Design review of a minibinder against a polymerase beta nucleotidyltransferase domain-containing protein

Target sequence, from unclassified Candidatus Omnitrophota: MTNPYLVSTNHQKILNFFVLHPGASFFEREIARKSGLSPSSAHHVLVRLYRSGVINRKQNGRMYFYSIDKRNPYLKEFKVLANMLLIEPLVEKLKGLSHKIILFGSWADGSDNEDSDIDLFIVSSEKEKTLSVVNKFSYSAKLYNRKVQPIINAPEELLKKGKEERVFREQIEKGKVLWEREINDDIL

Starting binder, 64 residues: SMEAAFELVEDVRKEFKQEVKDFKKEHKKLGKEGKKSARANMARKTLAYLFFVAMLLAQGKAES

A model of the two together, with the target as the first chain:
Amino acid sequence: MTNPYLVSTNHQKILNFFVLHPGASFFEREIARKSGLSPSSAHHVLVRLYRSGVINRKQNGRMYFYSIDKRNPYLKEFKVLANMLLIEPLVEKLKGLSHKIILFGSWADGSDNEDSDIDLFIVSSEKEKTLSVVNKFSYSAKLYNRKVQPIINAPEELLKKGKEERVFREQIEKGKVLWEREINDDIL
Amino acid sequence: SMEAAFELVEDVRKEFKQEVKDFKKEHKKLGKEGKKSARANMARKTLAYLFFVAMLLAQGKAES
């Protein structure tokens, strides 16, 4: 496998760059360089994305700056889905070691930026093995060199103990359950 | 506009069609475990592509 990144078209590559930098504007040449595209390919894609309304353009002198509207609800949902797909290989490796895996924090709600960690809550009796698997993916190129920040609890540790635990629990409850082990197969 | 959205979708479709074609060529060269891994990765790429197209069309409709 030669492409470690899941977005496979030039249009997705450029849009993915913008969703990782949601408050910034970039010159065309910067976008080409950071997206790994030729200047002509980047120009074609940017013009098409701009004409369709997906990205914005502002002229400054003889150069164009491009950006996204961070309030765009479709881009936010696309970002969340892309985040979930990116961590799916890690989730697959963790399924045999865990009872439940939750993505929470900025990656779960689409508010992540280039400095954000990937927050996972993992219910597992195999803490050392689970951490070892997570560490193989943390800082990997296909996760944009981001740190995976796991919180690993055994099932018996899920009991609540006060206000600090309540705020943390609320963050987990807003998260995305990426996998949960089936405990019973009821015939009924 | 929807016209611009459809043109963009067609560009993206052509690019992804080439990705599928390349996958088929390289997939044939792999052993049993390599084929399984490559199919799983291709499935994830296809889902990302489909959601991207859906987003482009939804954006185009909102702009019309």

The site had a largely hydrophobic stretch, including target L6, L15, V54, Y74, L75, F78, L81 and L85, which met the binder's second helix. The first helix lay along a more polar stretch around target S8, T9, N10, H11 and R48. All structures were computer models, and every effect on binding was predicted from them, not measured. Each variant carried swaps in the binder and was compared with the incumbent, the best design up to that point.

The first variant was Q59→I. Binder Q59 had touched target G53 and V54, hydrogen bonding to N72 and the G53 backbone. Predicted affinity rose, and the swap was kept. Isoleucine gave up those bonds but added target Y74 and L75 to its neighbours, suggesting that nonpolar packing was worth more here.

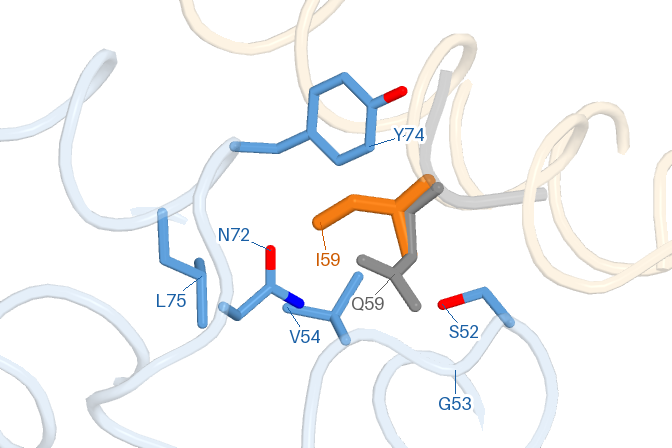
Q59→I near target G53, V54, N72, Y74 and L75, with the old side chain gray, the new one orange and target residues blue. Throughout, dashed lines are the polar contacts of just the one model drawn; only those that persist from model to model count as bonds in the text.

Next came E15→Q, A48→L and E63→N. Binder E15 had hydrogen bonded to target H11 and the N10 backbone, A48 had only grazed the hydrophobic stretch, and E63 had touched target G53. The modelled interface improved, making this the incumbent. L48 nestled among target L6, F78, L81, A82 and L85, while Q15 retained the backbone bond and N63 made little contact. Filling the space around alanine plausibly helped, though no swap was tested alone.

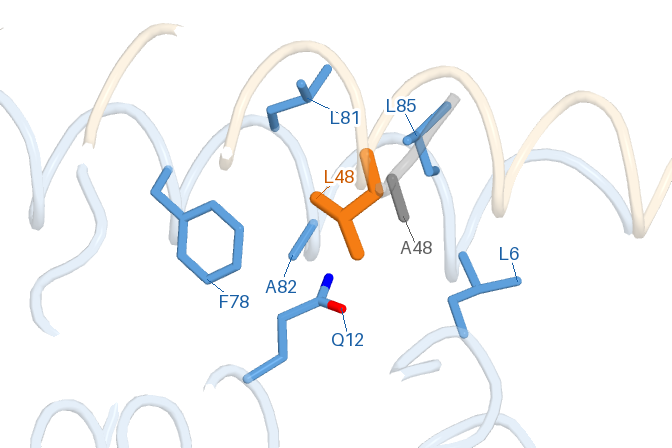
A48→L among target L6, F78, L81, A82 and L85.

A4→G was combined with D22→E and N41→E. Binder A4 had rested on target R51 and S52, D22 had no stable partner, and N41 had brushed target Y5 and L6. Predicted affinity fell sharply. G4 scarcely reached the target, and neither glutamate held a contact. Glycine may have loosened the helix, but these small contact changes did not explain so large a loss.

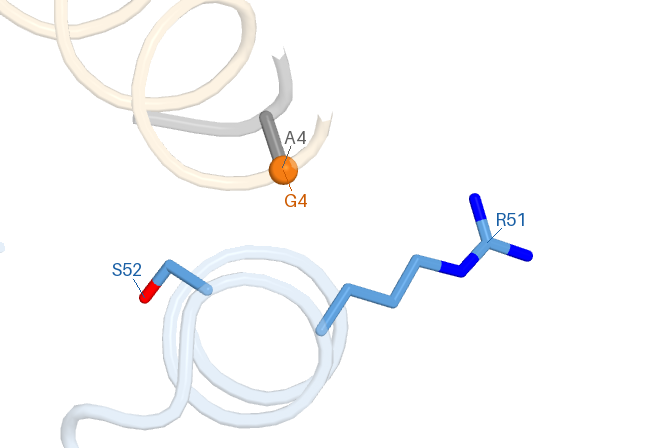
A4→G beside target R51 and S52.

Another variant carried L8→Y, R44→F and F52→N. Binder L8 had lain against target H11, R48 and L49, R44 had formed a salt bridge with target E88, and F52 had met target H11, Q12, L15 and F78. It was a far poorer predicted binder and could not be placed reliably. Crowding at position 8, the missing charge and the missing ring at 52 were all possible causes.

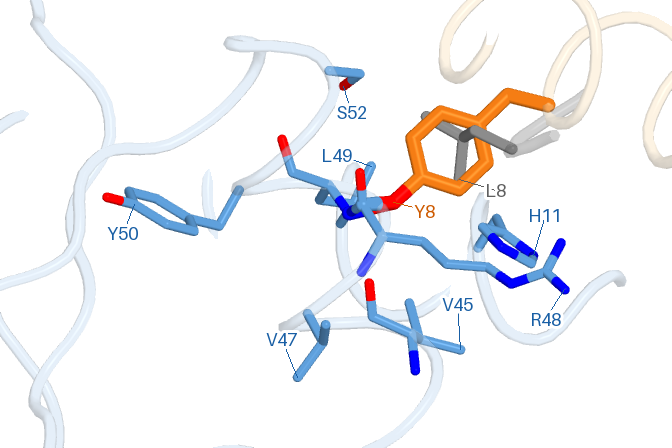
L8→Y near target H11, R48, L49 and S52.

D11→L, E19→H and A58→M followed. Binder D11 had hydrogen bonded to target H11 and H44, while E19 had touched target S8 and A58 target Y74. The variant underperformed badly in silico, with no dependable binding geometry. Leucine cannot make aspartate's polar interactions, which may have contributed.

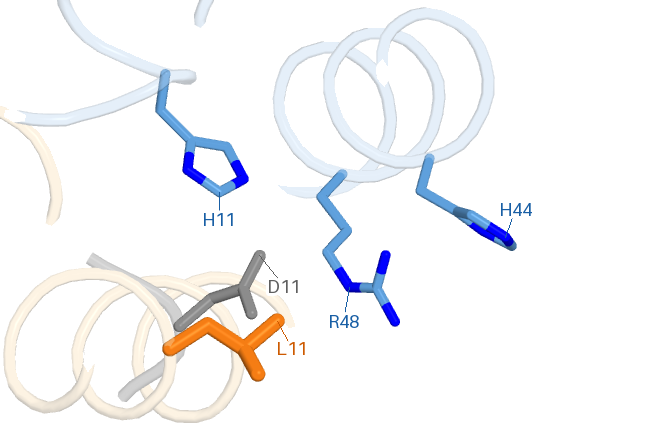
D11→L beside target H11, H44 and R48.

V12→I, L47→I and F52→L changed binder residues that had touched target H11, L85 and the patch around F78, respectively. The modelled interface deteriorated. Both isoleucines preserved their contacts, but L52 held only target Q12 and F78, losing H11 and L15. Leucine was probably too small to span that patch.

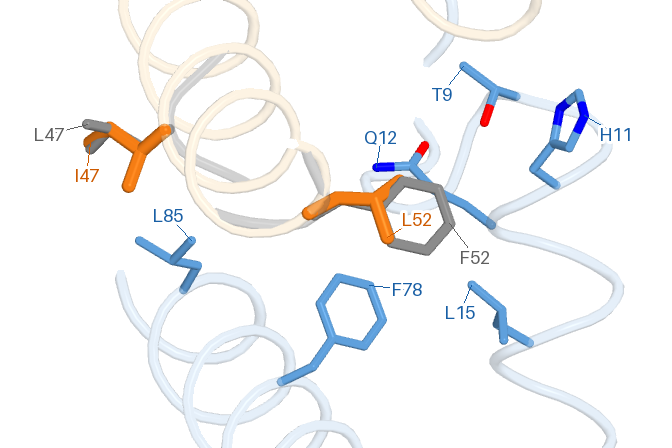
F52→L and L47→I with target H11, Q12, L15, F78 and L85.

Y49→T, F52→I and A58→M were tried together. Binder Y49 had skimmed target Q12, F52 had reached from target H11 to F78, and A58 had met target Y74. Predicted affinity fell steeply, and no trustworthy complex emerged. Two β-branched residues may have strained the helix, besides removing aromatic surface.

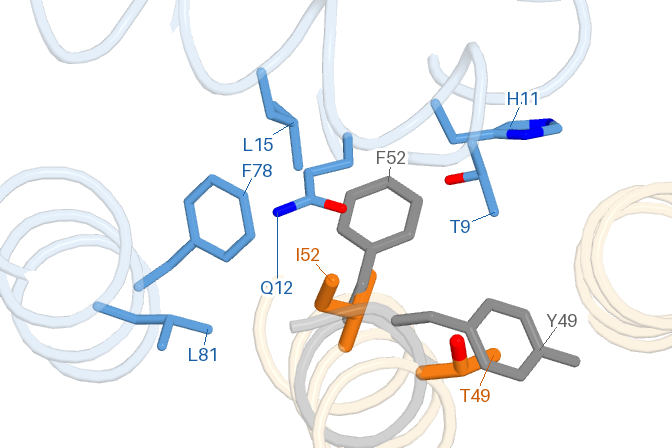
F52→I and Y49→T near target H11, Q12, L15 and F78.

A58→K alone replaced the alanine lying against target Y74. This was a poorer predicted binder. Lysine still touched Y74, so the contacts offered no explanation, although a long, charged side chain may be costly to confine there.

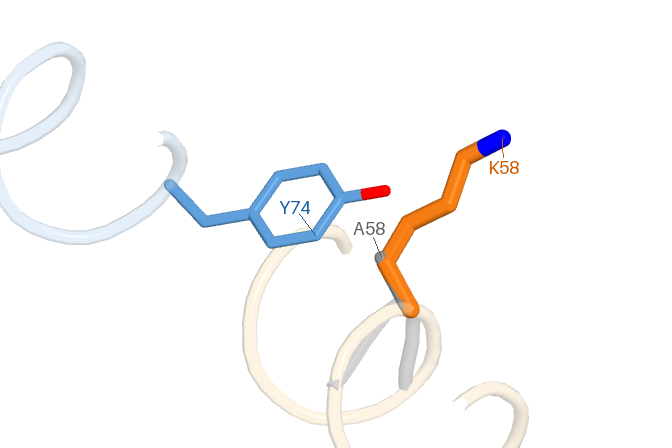
A58→K beside target Y74.

A4→G, L47→I and F52→L revisited the binder's contacts with target R51 and S52, with L85, and with the F78 patch. The combination underperformed in silico. G4 made only glancing contact, I47 stayed on target L85, and L52 again lost target H11 and L15. The milder loss suggested that glycine alone had not caused the earlier sharp fall with D22→E and N41→E.

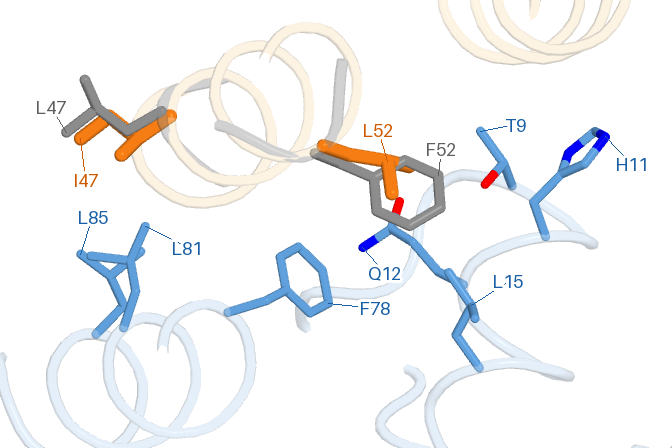
F52→L and L47→I among target H11, L15, F78, L81 and L85.

The next swaps were L8→F, E19→K and N63→L. Binder L8 had sat among target H11, R48 and L49, E19 against target S8, and N63 loosely by target S52 and G53. Predicted affinity dropped far below the incumbent's, and the binder's placement was uncertain. As with tyrosine, a ring at position 8 may have been too bulky, though the charge reversal at 19 could also have mattered.

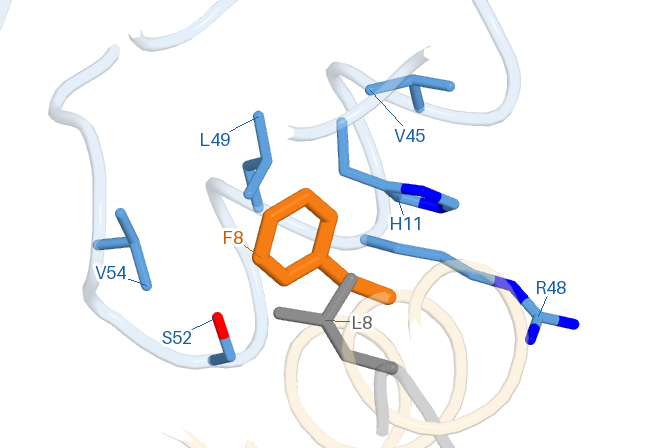
L8→F, overlaid on the incumbent's pose, near target H11, R48 and L49.

E7→L, L8→M and D11→H altered three binder residues around target R48, of which D11 also bonded to target H11 and H44. The modelled interface deteriorated greatly. L7 had no lasting contact, M8 added target S52, and the new histidine touched only target R48. Removing two acids beside an arginine, along with their hydrogen bonds, was a likely cost.

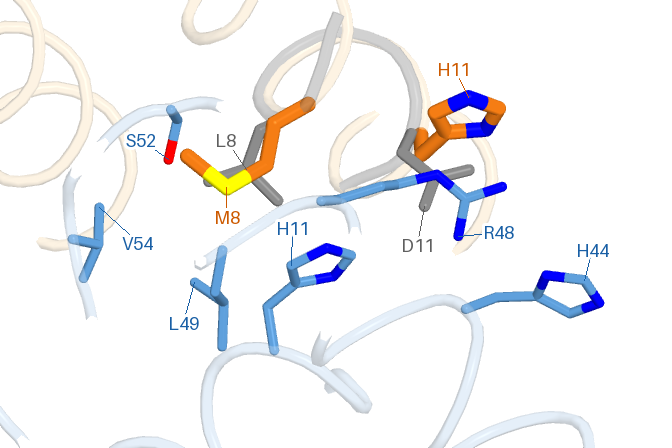
L8→M and D11→H with target H11, H44, R48, L49 and S52.

F52→N was paired with I59→H. Binder F52 had covered the target's F78 patch, and I59 had leaned on target V54 and Y74. The pair gave a much poorer predicted binder with no convincing docked arrangement. Both swaps put polar groups where nonpolar packing had been, presumably weakening the second helix's hold.

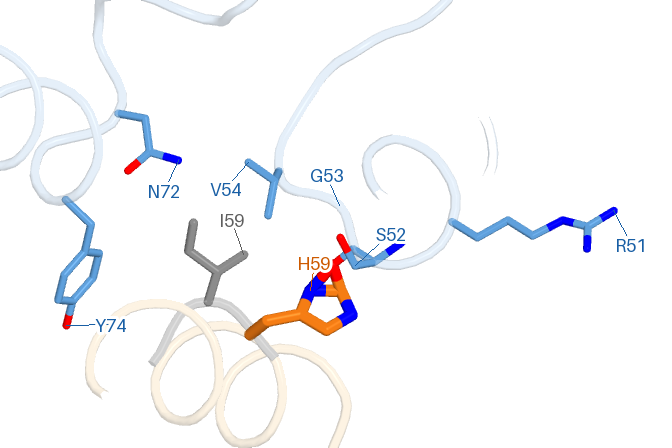
I59→H near target G53, V54, N72 and Y74.

Q15→H changed a glutamine that had touched target T9 and N10 and bonded to the N10 backbone. Predicted affinity fell. Histidine kept both neighbours and also hydrogen bonded to N10, but the backbone bond was gone. Flexible glutamine may have suited that geometry better than a ring.

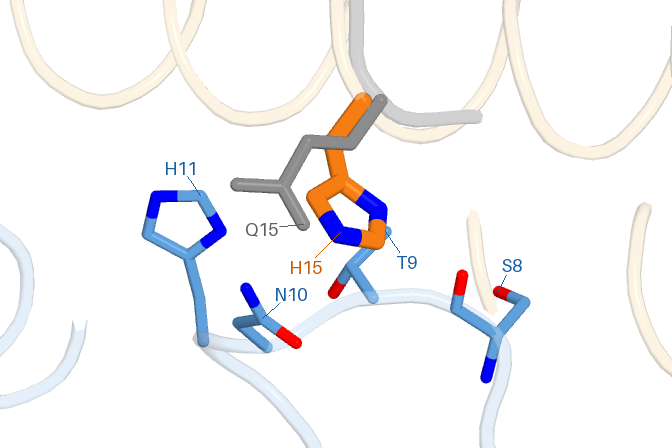
Q15→H beside target S8, T9, N10 and H11.

E7→N and Q15→Y replaced binder residues that had hydrogen bonded to target R48 and the target N10 backbone, respectively. This variant underperformed by a wide margin in silico. N7 kept its bond, while Y15 bonded to target N10 and reached H11 but lacked the backbone interaction. Contacts with target S8 and L6 were lost elsewhere, hinting that the larger ring shifted the binder.

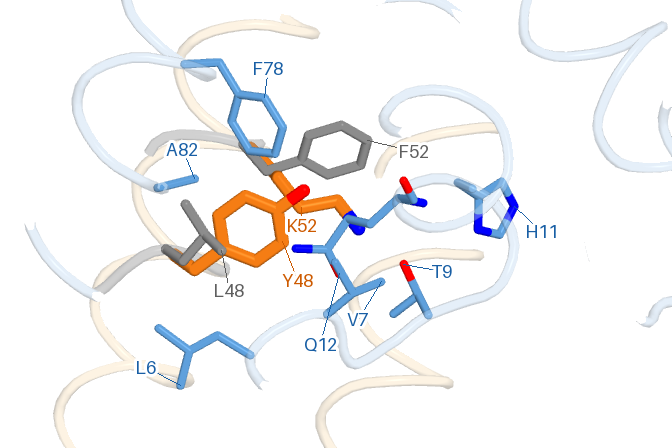
L48→Y and F52→K, overlaid on the incumbent's pose, near target L6, H11, Q12, F78 and A82.

Just before that variant in the series came L48→Y with F52→K. Binder L48 had filled the hollow between target L6 and L85, and both old residues had touched target F78. Predicted affinity fell heavily, leaving no reliable model of the complex. An oversized ring and a charge against hydrophobic surface were both plausible causes.

It was followed by R44→Y, L48→S and A58→T, at binder positions that had engaged target E88, the hydrophobic hollow and Y74. The modelled interface deteriorated. Y44 exchanged the salt bridge for a hydrogen bond, and T58 stayed on target Y74. S48 bonded to the target Y5 backbone but abandoned F78, L81, A82 and L85, so the new polar contacts apparently did not repay the lost packing.

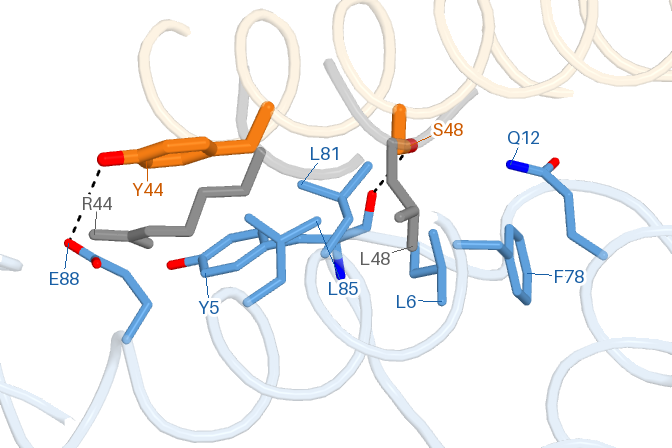
L48→S and R44→Y with target Y5, L6, F78, L85 and E88.



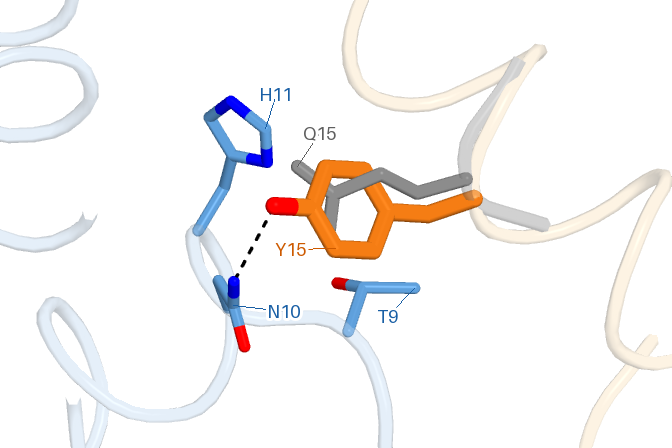
Q15→Y beside target T9, N10 and H11.

L48→W alone replaced the leucine held by target L6, F78, L81, A82 and L85. The result was a far poorer predicted binder. Tryptophan retained those neighbours and added target Q12, while binder R44 lost target P89. The hollow probably could not take so large a ring without strain.

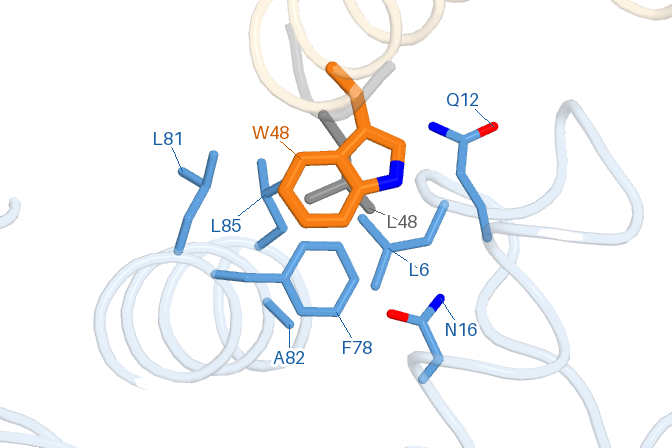
L48→W among target L6, Q12, F78, L81, A82 and L85.

L47→I was then combined with F51→G. Binder L47 had touched target L85, and F51 had lain across target E77, F78 and L81. Predicted affinity rose greatly, and both swaps were kept. I47 stayed on target L85 and G51 made little contact, while binder Q15 and R44 gained hydrogen bonds to target H11 and Y5, respectively. Binder A4 lost target S52, and L48 lost target L81. Removing the ring may have let the helices settle better, but neither swap was isolated.

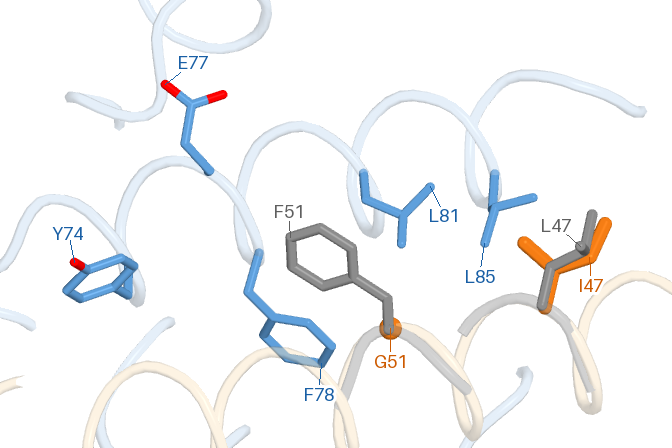
F51→G and L47→I near target E77, F78, L81 and L85.

That variant was the best overall, carrying E15→Q, L47→I, A48→L, F51→G, Q59→I and E63→N. It far outperformed the start in silico, with a confidently modelled interface.

Final sequence: SMEAAFELVEDVRKQFKQEVKDFKKEHKKLGKEGKKSARANMARKTILYLGFVAMLLAIGKANS

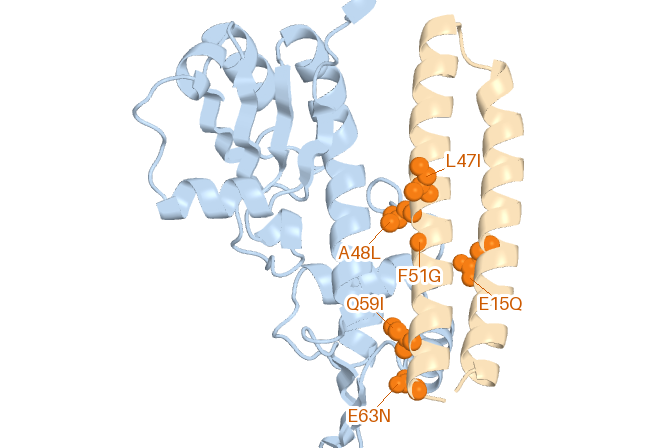
The final complex, with the target pale blue, the binder pale orange and side chains that differ from the start as orange spheres.

The predictions favored a closely fitted hydrophobic face on the binder's second helix: leucine at 48 between target L6, F78, A82 and L85, phenylalanine at 52 across target H11, Q12, L15 and F78, and M55 and I59 against target V54 and Y74. Around it, the best model had small residues at 51 and 58 and an arginine at 44 paired with target E88. On the first helix, the predictions favored leucine at 8, aspartate at 11 beside target R48, and glutamine at 15 for the target N10 backbone.

Single swaps argued against tryptophan at 48, histidine at 15 and lysine at 58. Combined swaps argued, less directly, against rings at 8, replacing F52, and stripping the acids near target R48. Predicted affinity appeared to depend more on how well each side chain fitted than on how much of the target it touched.